# Substitutions in a minibinder against a bacterial TIGR02293 antitoxin

The target was the antitoxin component of a bacterial toxin-antitoxin system, from the TIGR02293 family.

Target sequence: MSAIESYAAPERLPTGEAARFARLLNLRDADGFTDLKLAHSVARGLPASAVSAVADMLAASVVARLVPEATLRRARQARKPLSREHSERLYDVARVLDAVGRAYHGDKARVDGFLNRPHPLLEGETPLNLAVSSSAGAEAVLNLIERADAGVAV

Starting binder sequence: SIKEHIEALEKIVAKHAKKIAKVIKSKLSVKEKKAEALKIADEGIKEVMKEGVTEEQGEDMLYPHYFKALDRIDAAQ

Predicted starting complex, target first:
């Protein structure tokens, strides 16, 4: 079962976003994560298992764009954390997965459809492609989803 | 232009999001609020489709507002 499907029961999700991101990244003691603890973890480098956690929610070919296979293999063999840069990419993708998972109440088919369909308000880019490409791309997707929360006239 | 097209789509989405927000605050029953929010989202989808997007793209644009409305309606209980 995908970690996204747990979003169908929002009362069982941590109220703090850092804990939710830590769960998606399969971090140890995820429910105790604060914003500061997560920031330190990303800066020091996330474990290679965070790549596996994201890969379980997304296609492996997409995840290879975040952390190249050779890099992942070396990190696993050496039992060392990922670079800060790769960890930041995973963090940004986790933020997007959390926002979309909450928006669609954990409906995996709708989450996958949204992430992989060209979006007219993103000039035809897919939300997933933007999220994996850069922090600015992930932010564009988050802003798109957050507008639904605001309910504001344009 | 691409800019004008995006602006037209944004205006349609904002109009329907505003209508949904009014339904959330209305005196309708929970069941009626949810049904009306879906109807408004579906009308928005039809309207953006007139601007050349597919039905699935229209859903991507409007259903986040509908699903958020469900959360807000339930939270008021």
């Amino acid at each position: 079962m995908s970690a996204i499907e747990s979003y169908a029961a929002p009362e069982r999700l941590p109220t703090g976003e850092a804990a939710r991101f830590a769960r998606l990244l399969n971090l140890r003691d995820a429910d105790g994560f604060t914003d500061l603890k997560l920031a330190h973890s990303v800066a020091r480098g996330l474990p290679a298992s965070a790549v596996s956690a994201v890969a379980d929610m997304l296609a492996a070919s997409v995840v290879a764009r975040l952390v190249p296979e050779a890099t992942l293999r070396r990190a696993r063999q050496a039992r060392k954390p990922l670079s800060r840069e790769h960890s930041e990419r995973l963090y940004d993708v986790a933020r997007v997965l959390d926002a979309v998972g909450r928006a669609y109440h954990g409906d995996k088919a709708r989450v996958d459809g949204f992430l992989n369909r060209p979006h007219p308000l993103l000039e035809g880019e897919t939300p997933l492609n933007l999220a994996v490409s850069s922090s600015a791309g992930a932010e564009a997707v988050l802003n798109l989803i957050e507008r639904a929360d605001a309910g504001v006239a344009v | 232009s691409i800019k004008e097209h995006i602006e037209a789509l944004e205006k349609i989405v904002a109009k329907h999001a505003k209508k949904i927000a009014k339904v959330i605050k209305s005196k309708l029953s929970v069941k009626e609020k949810k049904a009306e929010a879906l109807k408004i989202a579906d009308e928005g989808i039809k309207e953006v489709m007139k601007e050349g997007v597919t039905e699935e793209q229209g859903e991507d644009m409007l259903y986040p507002h509908y699903f958020k409305a469900l959360d807000r309606i339930d939270a008021a209980q």

Every structure and every effect on binding described here came from a model's prediction of the interface, and none was measured.

1. The first design, F67A, trimmed a phenylalanine in binder helix 3 that lay against target Y104, H105 and R110. The variant was predicted to be a severely compromised binder. The alanine reached only target A103, and binder D71 lost its hydrogen bond to target H105. The ring probably both covered this patch and held its neighbor in position.

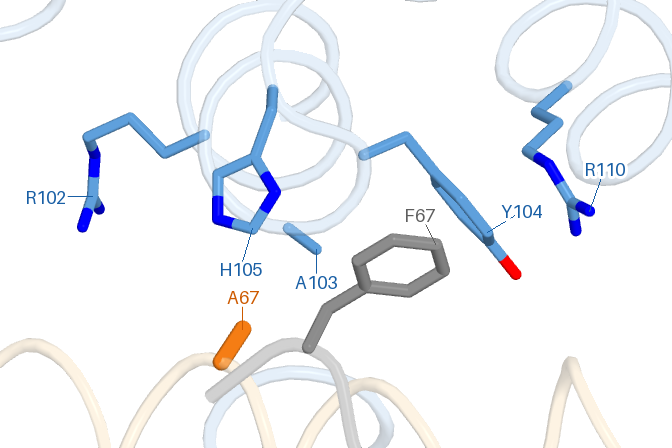
F67A beside target A103, Y104, H105 and R110, with the old side chain gray, the new one orange and the target's residues blue. Dashes in these pictures mark polar contacts in a single prediction; the text goes by what most predictions agree on, which may be fewer bonds.

2. L9P and L70Y replaced two leucines, the first in helix 1 against target L121, the second in helix 3 against target H105. The predicted effect was much weaker binding, and the binder could not be placed reliably. Proline probably disrupted helix 1, although the bulkier tyrosine may have contributed.

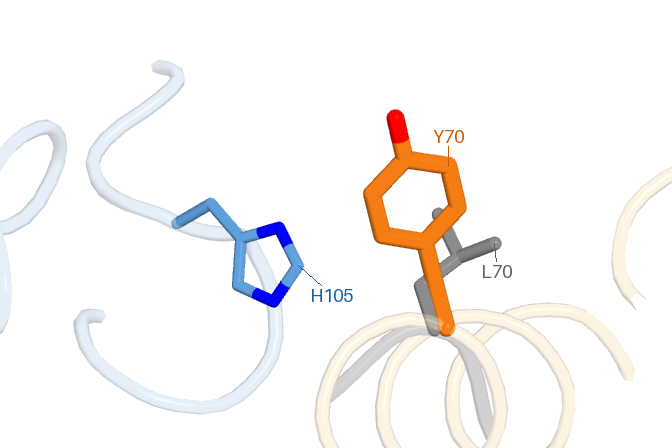
L70Y near target H105, with the variant superimposed on the earlier pose.

3. P64Y changed a helix 3 proline that grazed target Y104 and A148, while F67T removed the ring from target Y104, H105 and R110. The modelled grip was about the same, and neither substitution was kept. The tyrosine lay against target Y104 and I145 and hydrogen-bonded to the L144 backbone, and the threonine made hydrogen bonds with target A103 and H105. Gains at position 64 may have offset the missing phenylalanine.

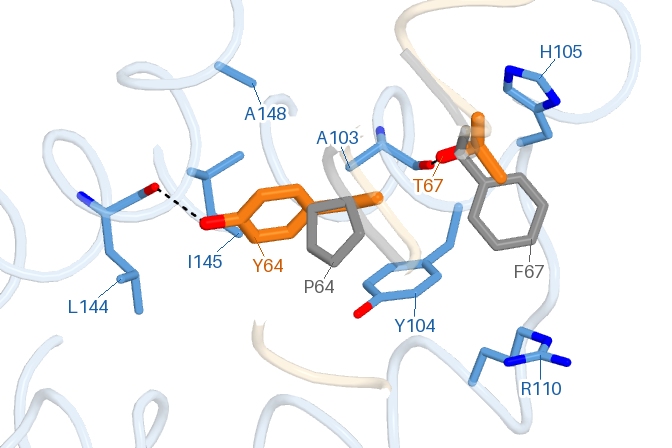
P64Y and F67T among target A103, Y104, H105, L144 and I145.

4. F67Q replaced the same ring, together with R72H at a helix 3 arginine that skimmed target D149, A150 and G151. The pair was computed to be unfavorable for binding. The glutamine touched target A103 and hydrogen-bonded to H105, and the histidine met target V152. These contacts apparently did not repay those lost with target Y104 and R110.

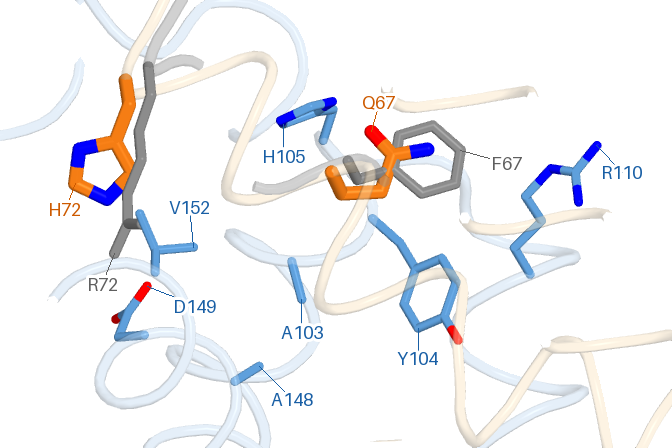
F67Q and R72H with target A103, H105, D149 and V152.

5. E10L changed a helix 1 glutamate that touched target L121 and formed a salt bridge with R147, and F67S took the ring away from target Y104, H105 and R110. This variant was modelled as a poorer binder. The leucine kept only the contact with target L121, while the serine hydrogen-bonded to target H105 and the A103 backbone. Polar contacts again seemed a poor exchange for the ring, though the two substitutions were not separated.

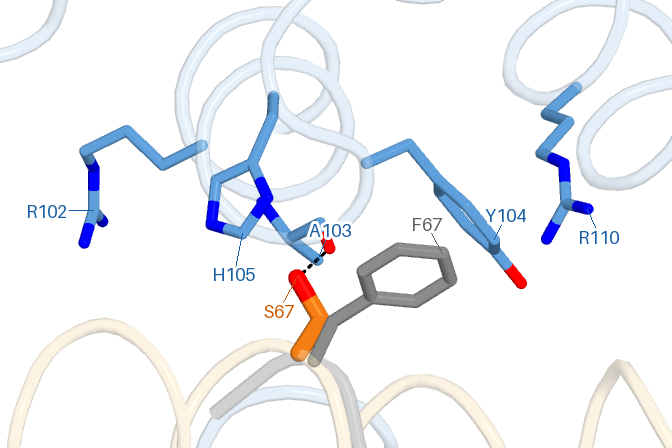
F67S next to target A103, Y104, H105 and R110.

6. D60L replaced a helix 3 aspartate that sat against target F114 and paired with R117, while R72S shortened the arginine near target D149. Binding was expected to become far weaker. No dependable pose emerged, but losing the charge opposite target R117 was a plausible cause.

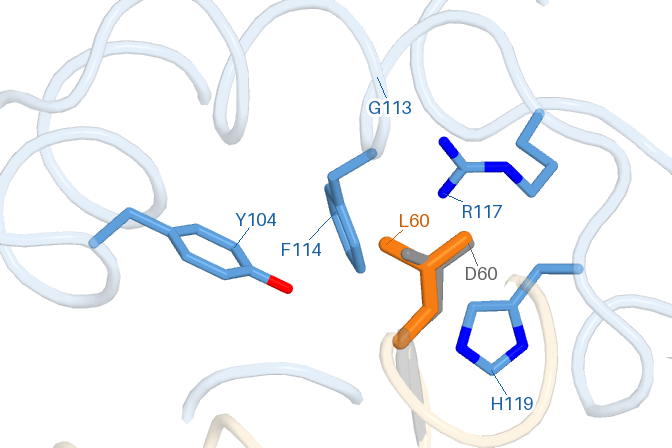
D60L overlaid on the earlier pose, near target F114, R117 and H119.

7. A17V enlarged a helix 1 alanine that had no consistent target contact. The predicted grip was essentially unchanged, so the starting sequence remained the working design. The valine reached target A148 and binder F67 picked up target A103, while binder K68 lost its packing against target D149. These small changes may have cancelled out.

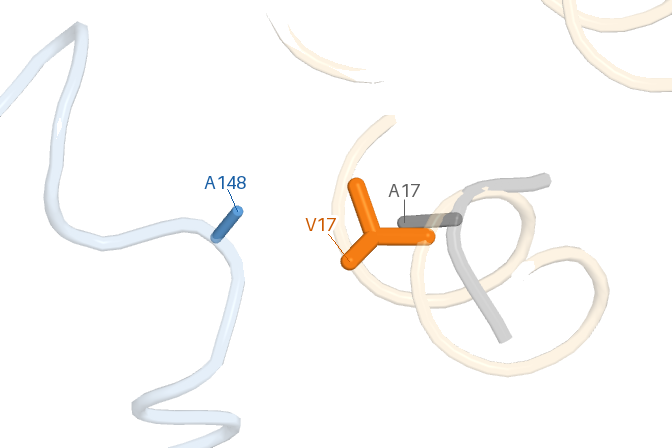
A17V and target A148.

8. K18L changed a helix 1 lysine that brushed target A153, and D60E lengthened the aspartate beside target F114 and R117. The combination was predicted to be strongly unfavorable, and the binder's placement was uncertain. Since glutamate preserved the charge, side-chain length may also have mattered at position 60, although K18L could have been responsible.

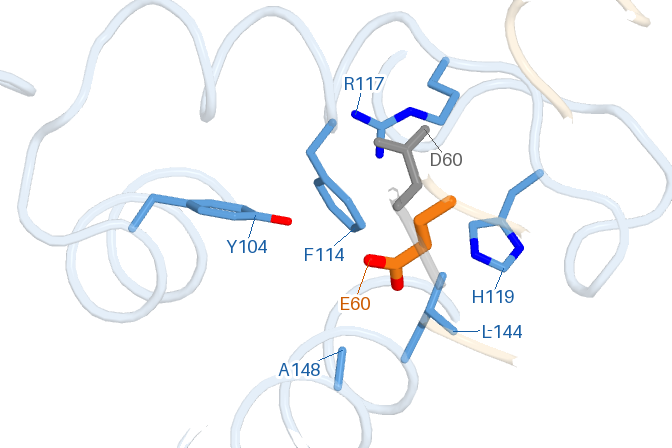
D60E among target Y104, F114, R117 and H119.

9. I2T altered a helix 1 residue with no steady target contact, and P64F replaced the proline at the edge of target Y104 and A148. The variant was predicted to be an improved binder and became the working design. The threonine remained unengaged, but the phenylalanine settled among target V100, A103, Y104, F114 and I145, and binder R72 gained target A153. Filling this hydrophobic pocket, perhaps with a more regular helix, was the likeliest explanation, though P64F was not tested alone.

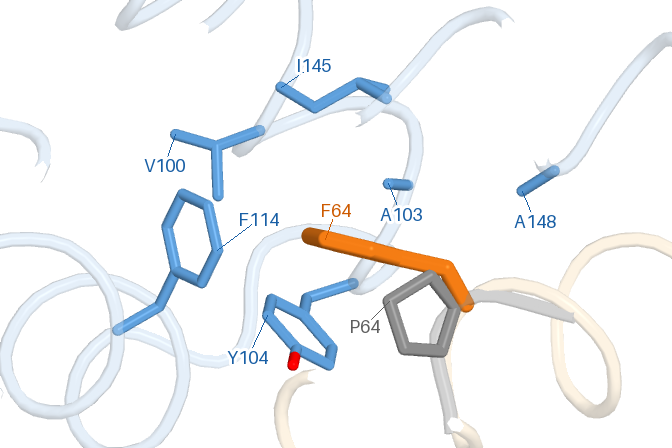
P64F with target V100, A103, Y104, F114 and I145.

10. H65A and R72K changed helix 3 residues resting on target A148 and A153, respectively. The computed effect was stronger binding, and both were carried forward. The alanine made only glancing contact, the lysine and binder I20 met target V152, and binder F64 reached target A148. Binder K68 lost its salt bridge to target D149. Smaller side chains may have let the target's C-terminal segment fit more closely.

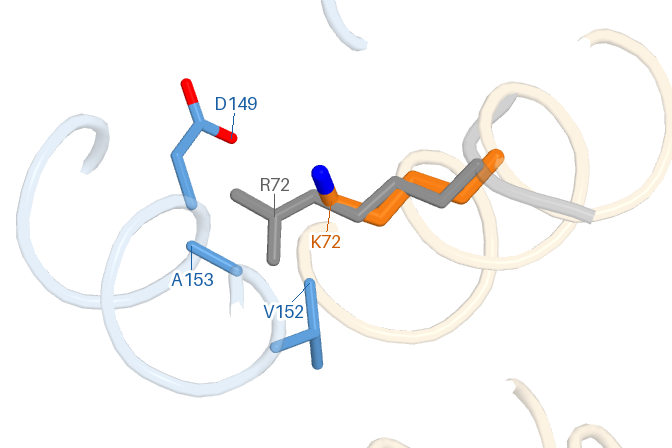
R72K beside target D149, V152 and A153.

11. K18R replaced the lysine now brushing target G151, and E56L replaced a helix 3 glutamate lying against target R117. This binder was predicted to grip far worse and had no well-defined pose. Removing an acid beside target R117 seemed a likelier cause than the conservative change at position 18.

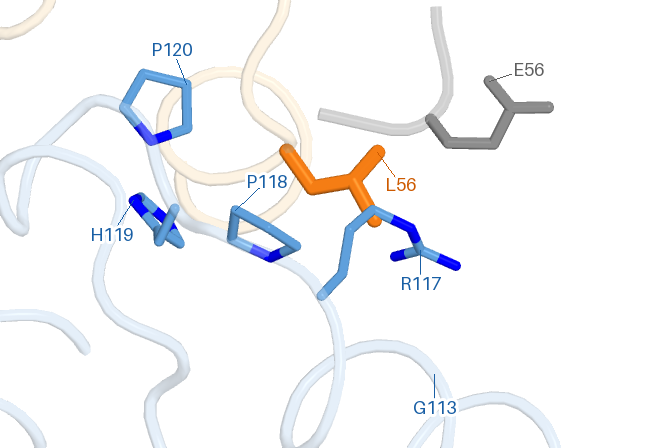
E56L placed on the earlier pose, near target R117, P118 and P120.

12. I6S changed a helix 1 isoleucine lightly touching target P120, L121 and E123, and K68N changed the helix 3 lysine against target D149 and V152. The pair was computed to be very unfavorable for binding. Yet the asparagine kept both neighbors and hydrogen-bonded to target D149, and the serine still grazed target P120 and L121. The contacts did not explain so large a loss.

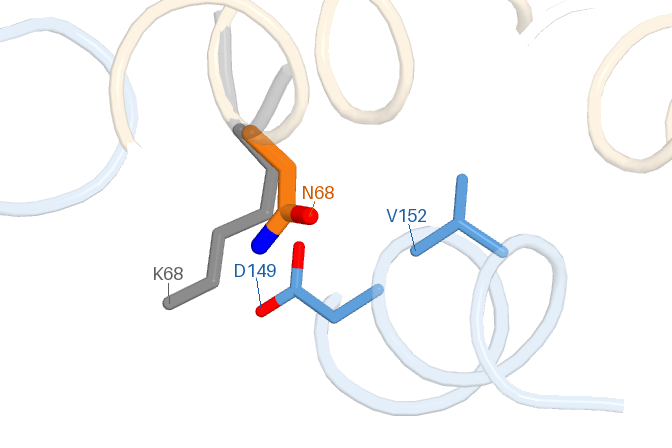
K68N with target D149 and V152.

13. V53Y enlarged a loop valine on target P120, while Y63A removed a helix 3 ring from target R110. The variant behaved as a weaker binder in the prediction. The new tyrosine stayed on target P120 and the alanine touched target Y104. Helix 1 contacts also shifted, with binder K25 leaving target V154. Either the missing ring or the bulkier loop could have unsettled the fit.

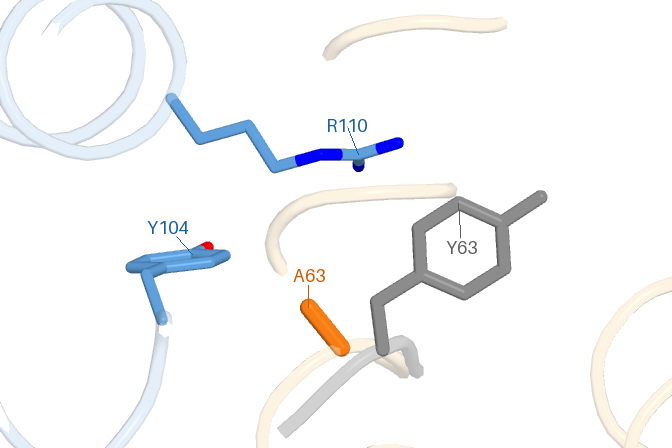
Y63A near target Y104 and R110.

14. K68F alone replaced the lysine lying against target D149 and V152. Binding was predicted to strengthen, and the substitution joined the working design. The phenylalanine contacted target A103, I145, A148 and D149, taking over the A148 contact from binder F64. Binder K72 gained a salt bridge to target D149, and binder I24 reached target V154. The ring probably extended the hydrophobic cluster around binder F64, leaving the charge pairing to the nearby lysine.

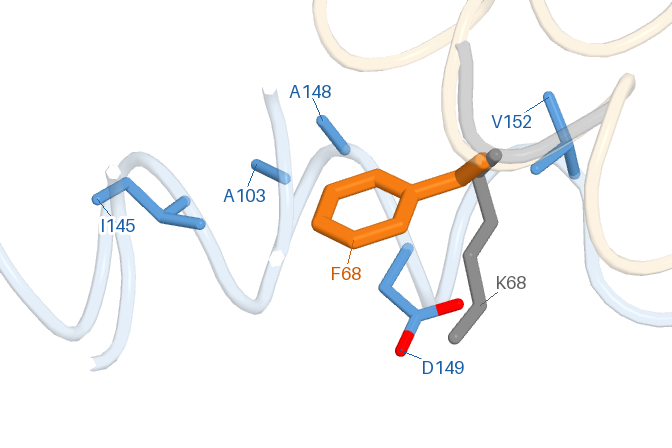
K68F among target A103, I145, A148 and D149.

15. A21F enlarged a helix 1 alanine against target V152, and D60K reversed the charge beside target F114 and R117. The modelled grip was far worse, with no trustworthy pose. Repulsion from target R117 was a likely reason, and crowding at position 21 may have added to it.

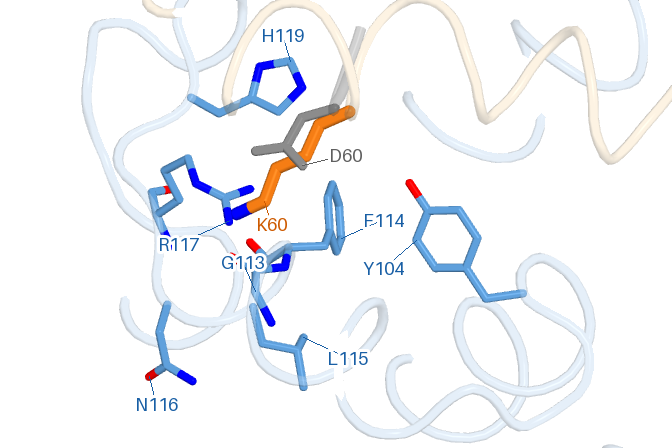
D60K superimposed on the earlier pose, beside target F114, R117 and H119.

16. Q57V replaced a helix 3 glutamine that lay against target R117 and P120 and hydrogen-bonded to the P118 backbone. It came with E59F, at a glutamate that skimmed target Y104 and R110. Together they were predicted to be strongly unfavorable. The valine kept the packing but lost the hydrogen bond, the phenylalanine found little to touch, and binder M61 left target P120. The glutamine had probably helped anchor this target loop.

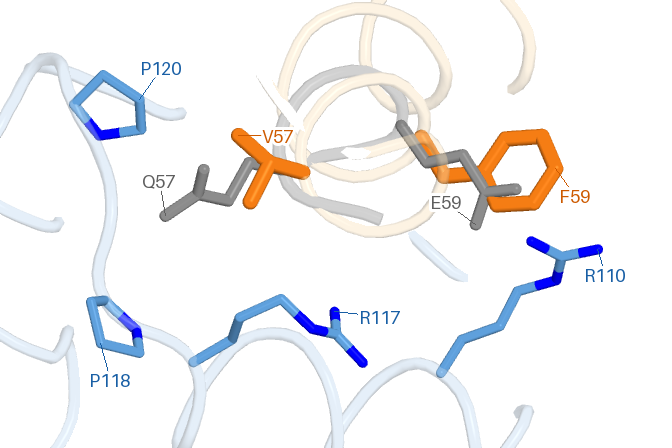
Q57V and E59F with target R110, R117, P118 and P120.

17. E10F replaced the glutamate paired with target R147, and V53S replaced the valine on target P120. The variant was computed to be equivalent to the working design and was not adopted. The phenylalanine lay against target L121 and R147, while the serine scarcely reached target P120. New packing may have made up for the salt bridge, which appeared dispensable.

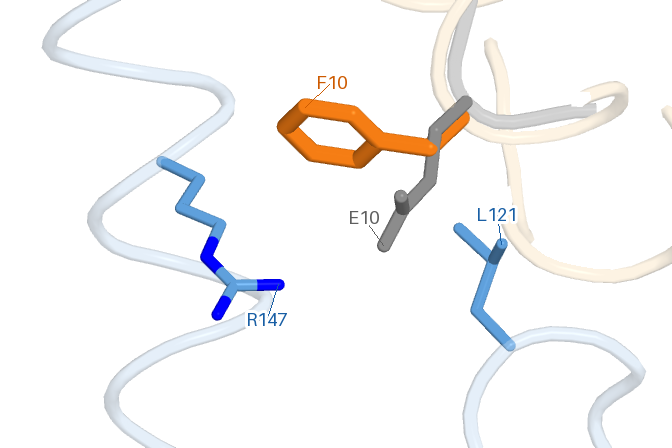
E10F beside target L121 and R147.

18. D60V and F67V changed the aspartate at target F114 and R117 and the ring at target Y104 and R110. The expected effect was much weaker binding. Binder V60 touched target R117 and H119 without a salt bridge, V67 kept only target Y104, and binder Q57 lost its hydrogen bond to target P118. Two anchoring regions were probably weakened at once.

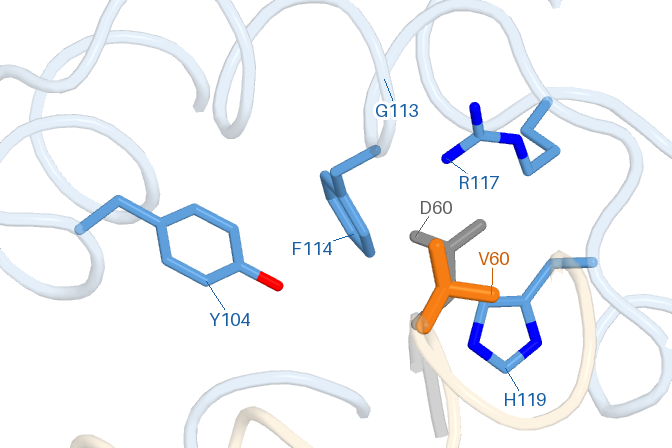
D60V near target F114, R117 and H119.

19. L9A shortened the leucine on target L121, and Q57V replaced the glutamine contacting target R117, P118 and P120. This binder was predicted to hold the target less well. The alanine made no steady contact, the valine could not hydrogen-bond to target P118, and binder V53 and M61 both left target P120. A new salt bridge from binder E59 to target R110 apparently did not compensate for the looser fit along the loop.

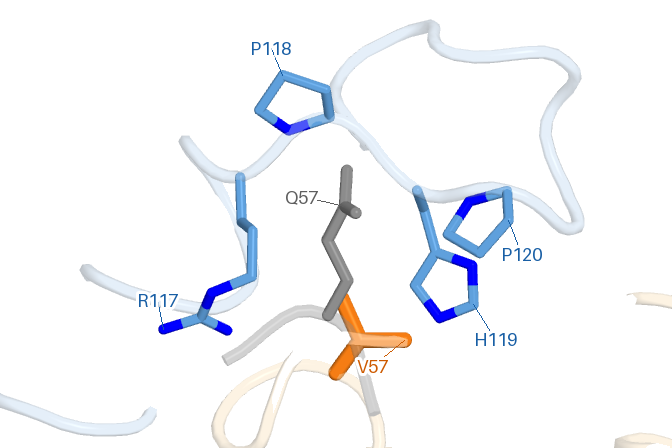
Q57V with target R117, P118, H119 and P120.

The best overall was design 14, which carried I2T, P64F, H65A, K68F and R72K. It was predicted to bind far better than the starting binder, with a confidently modelled interface.

Final binder sequence: STKEHIEALEKIVAKHAKKIAKVIKSKLSVKEKKAEALKIADEGIKEVMKEGVTEEQGEDMLYFAYFFALDKIDAAQ

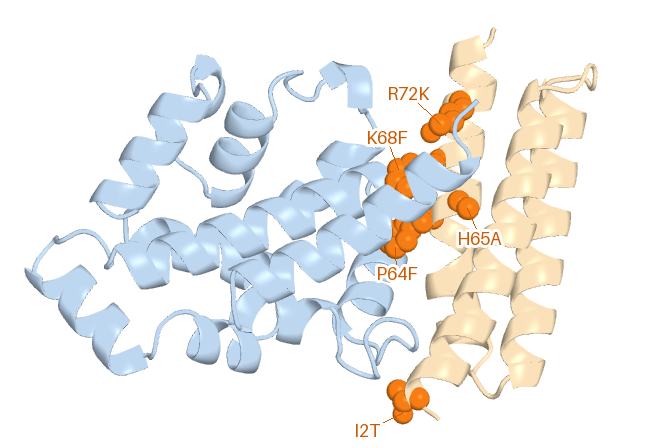
The whole final complex, with the target pale blue, the binder pale orange and the side chains that differ from the start as orange spheres.

The predictions favored an aromatic face on binder helix 3: F64 in the pocket formed by target V100, A103, Y104, F114 and I145, F68 beside it against target I145 and A148, and F67 over target Y104 and R110. Single substitutions supported F67 and F68 directly, whereas the case for F64 rested on a paired change. At the target's C-terminal segment, the predictions preferred binder A65 and K72 together, with I20, A21 and I24 supplying nonpolar contacts from helix 1.

Along target R117 to L121, they favored keeping the binder's original chemistry: aspartate at 60, an acid at 56, a glutamine at 57 to bond to the backbone, and hydrophobic L9 and M61. That evidence came from contacts and paired substitutions, and M61 was never varied. Binder positions 10 and 17 seemed more tolerant. The changes to avoid, as modelled, were replacing D60 even with glutamate, making 56 or 57 hydrophobic, shrinking F67 and putting proline into helix 1.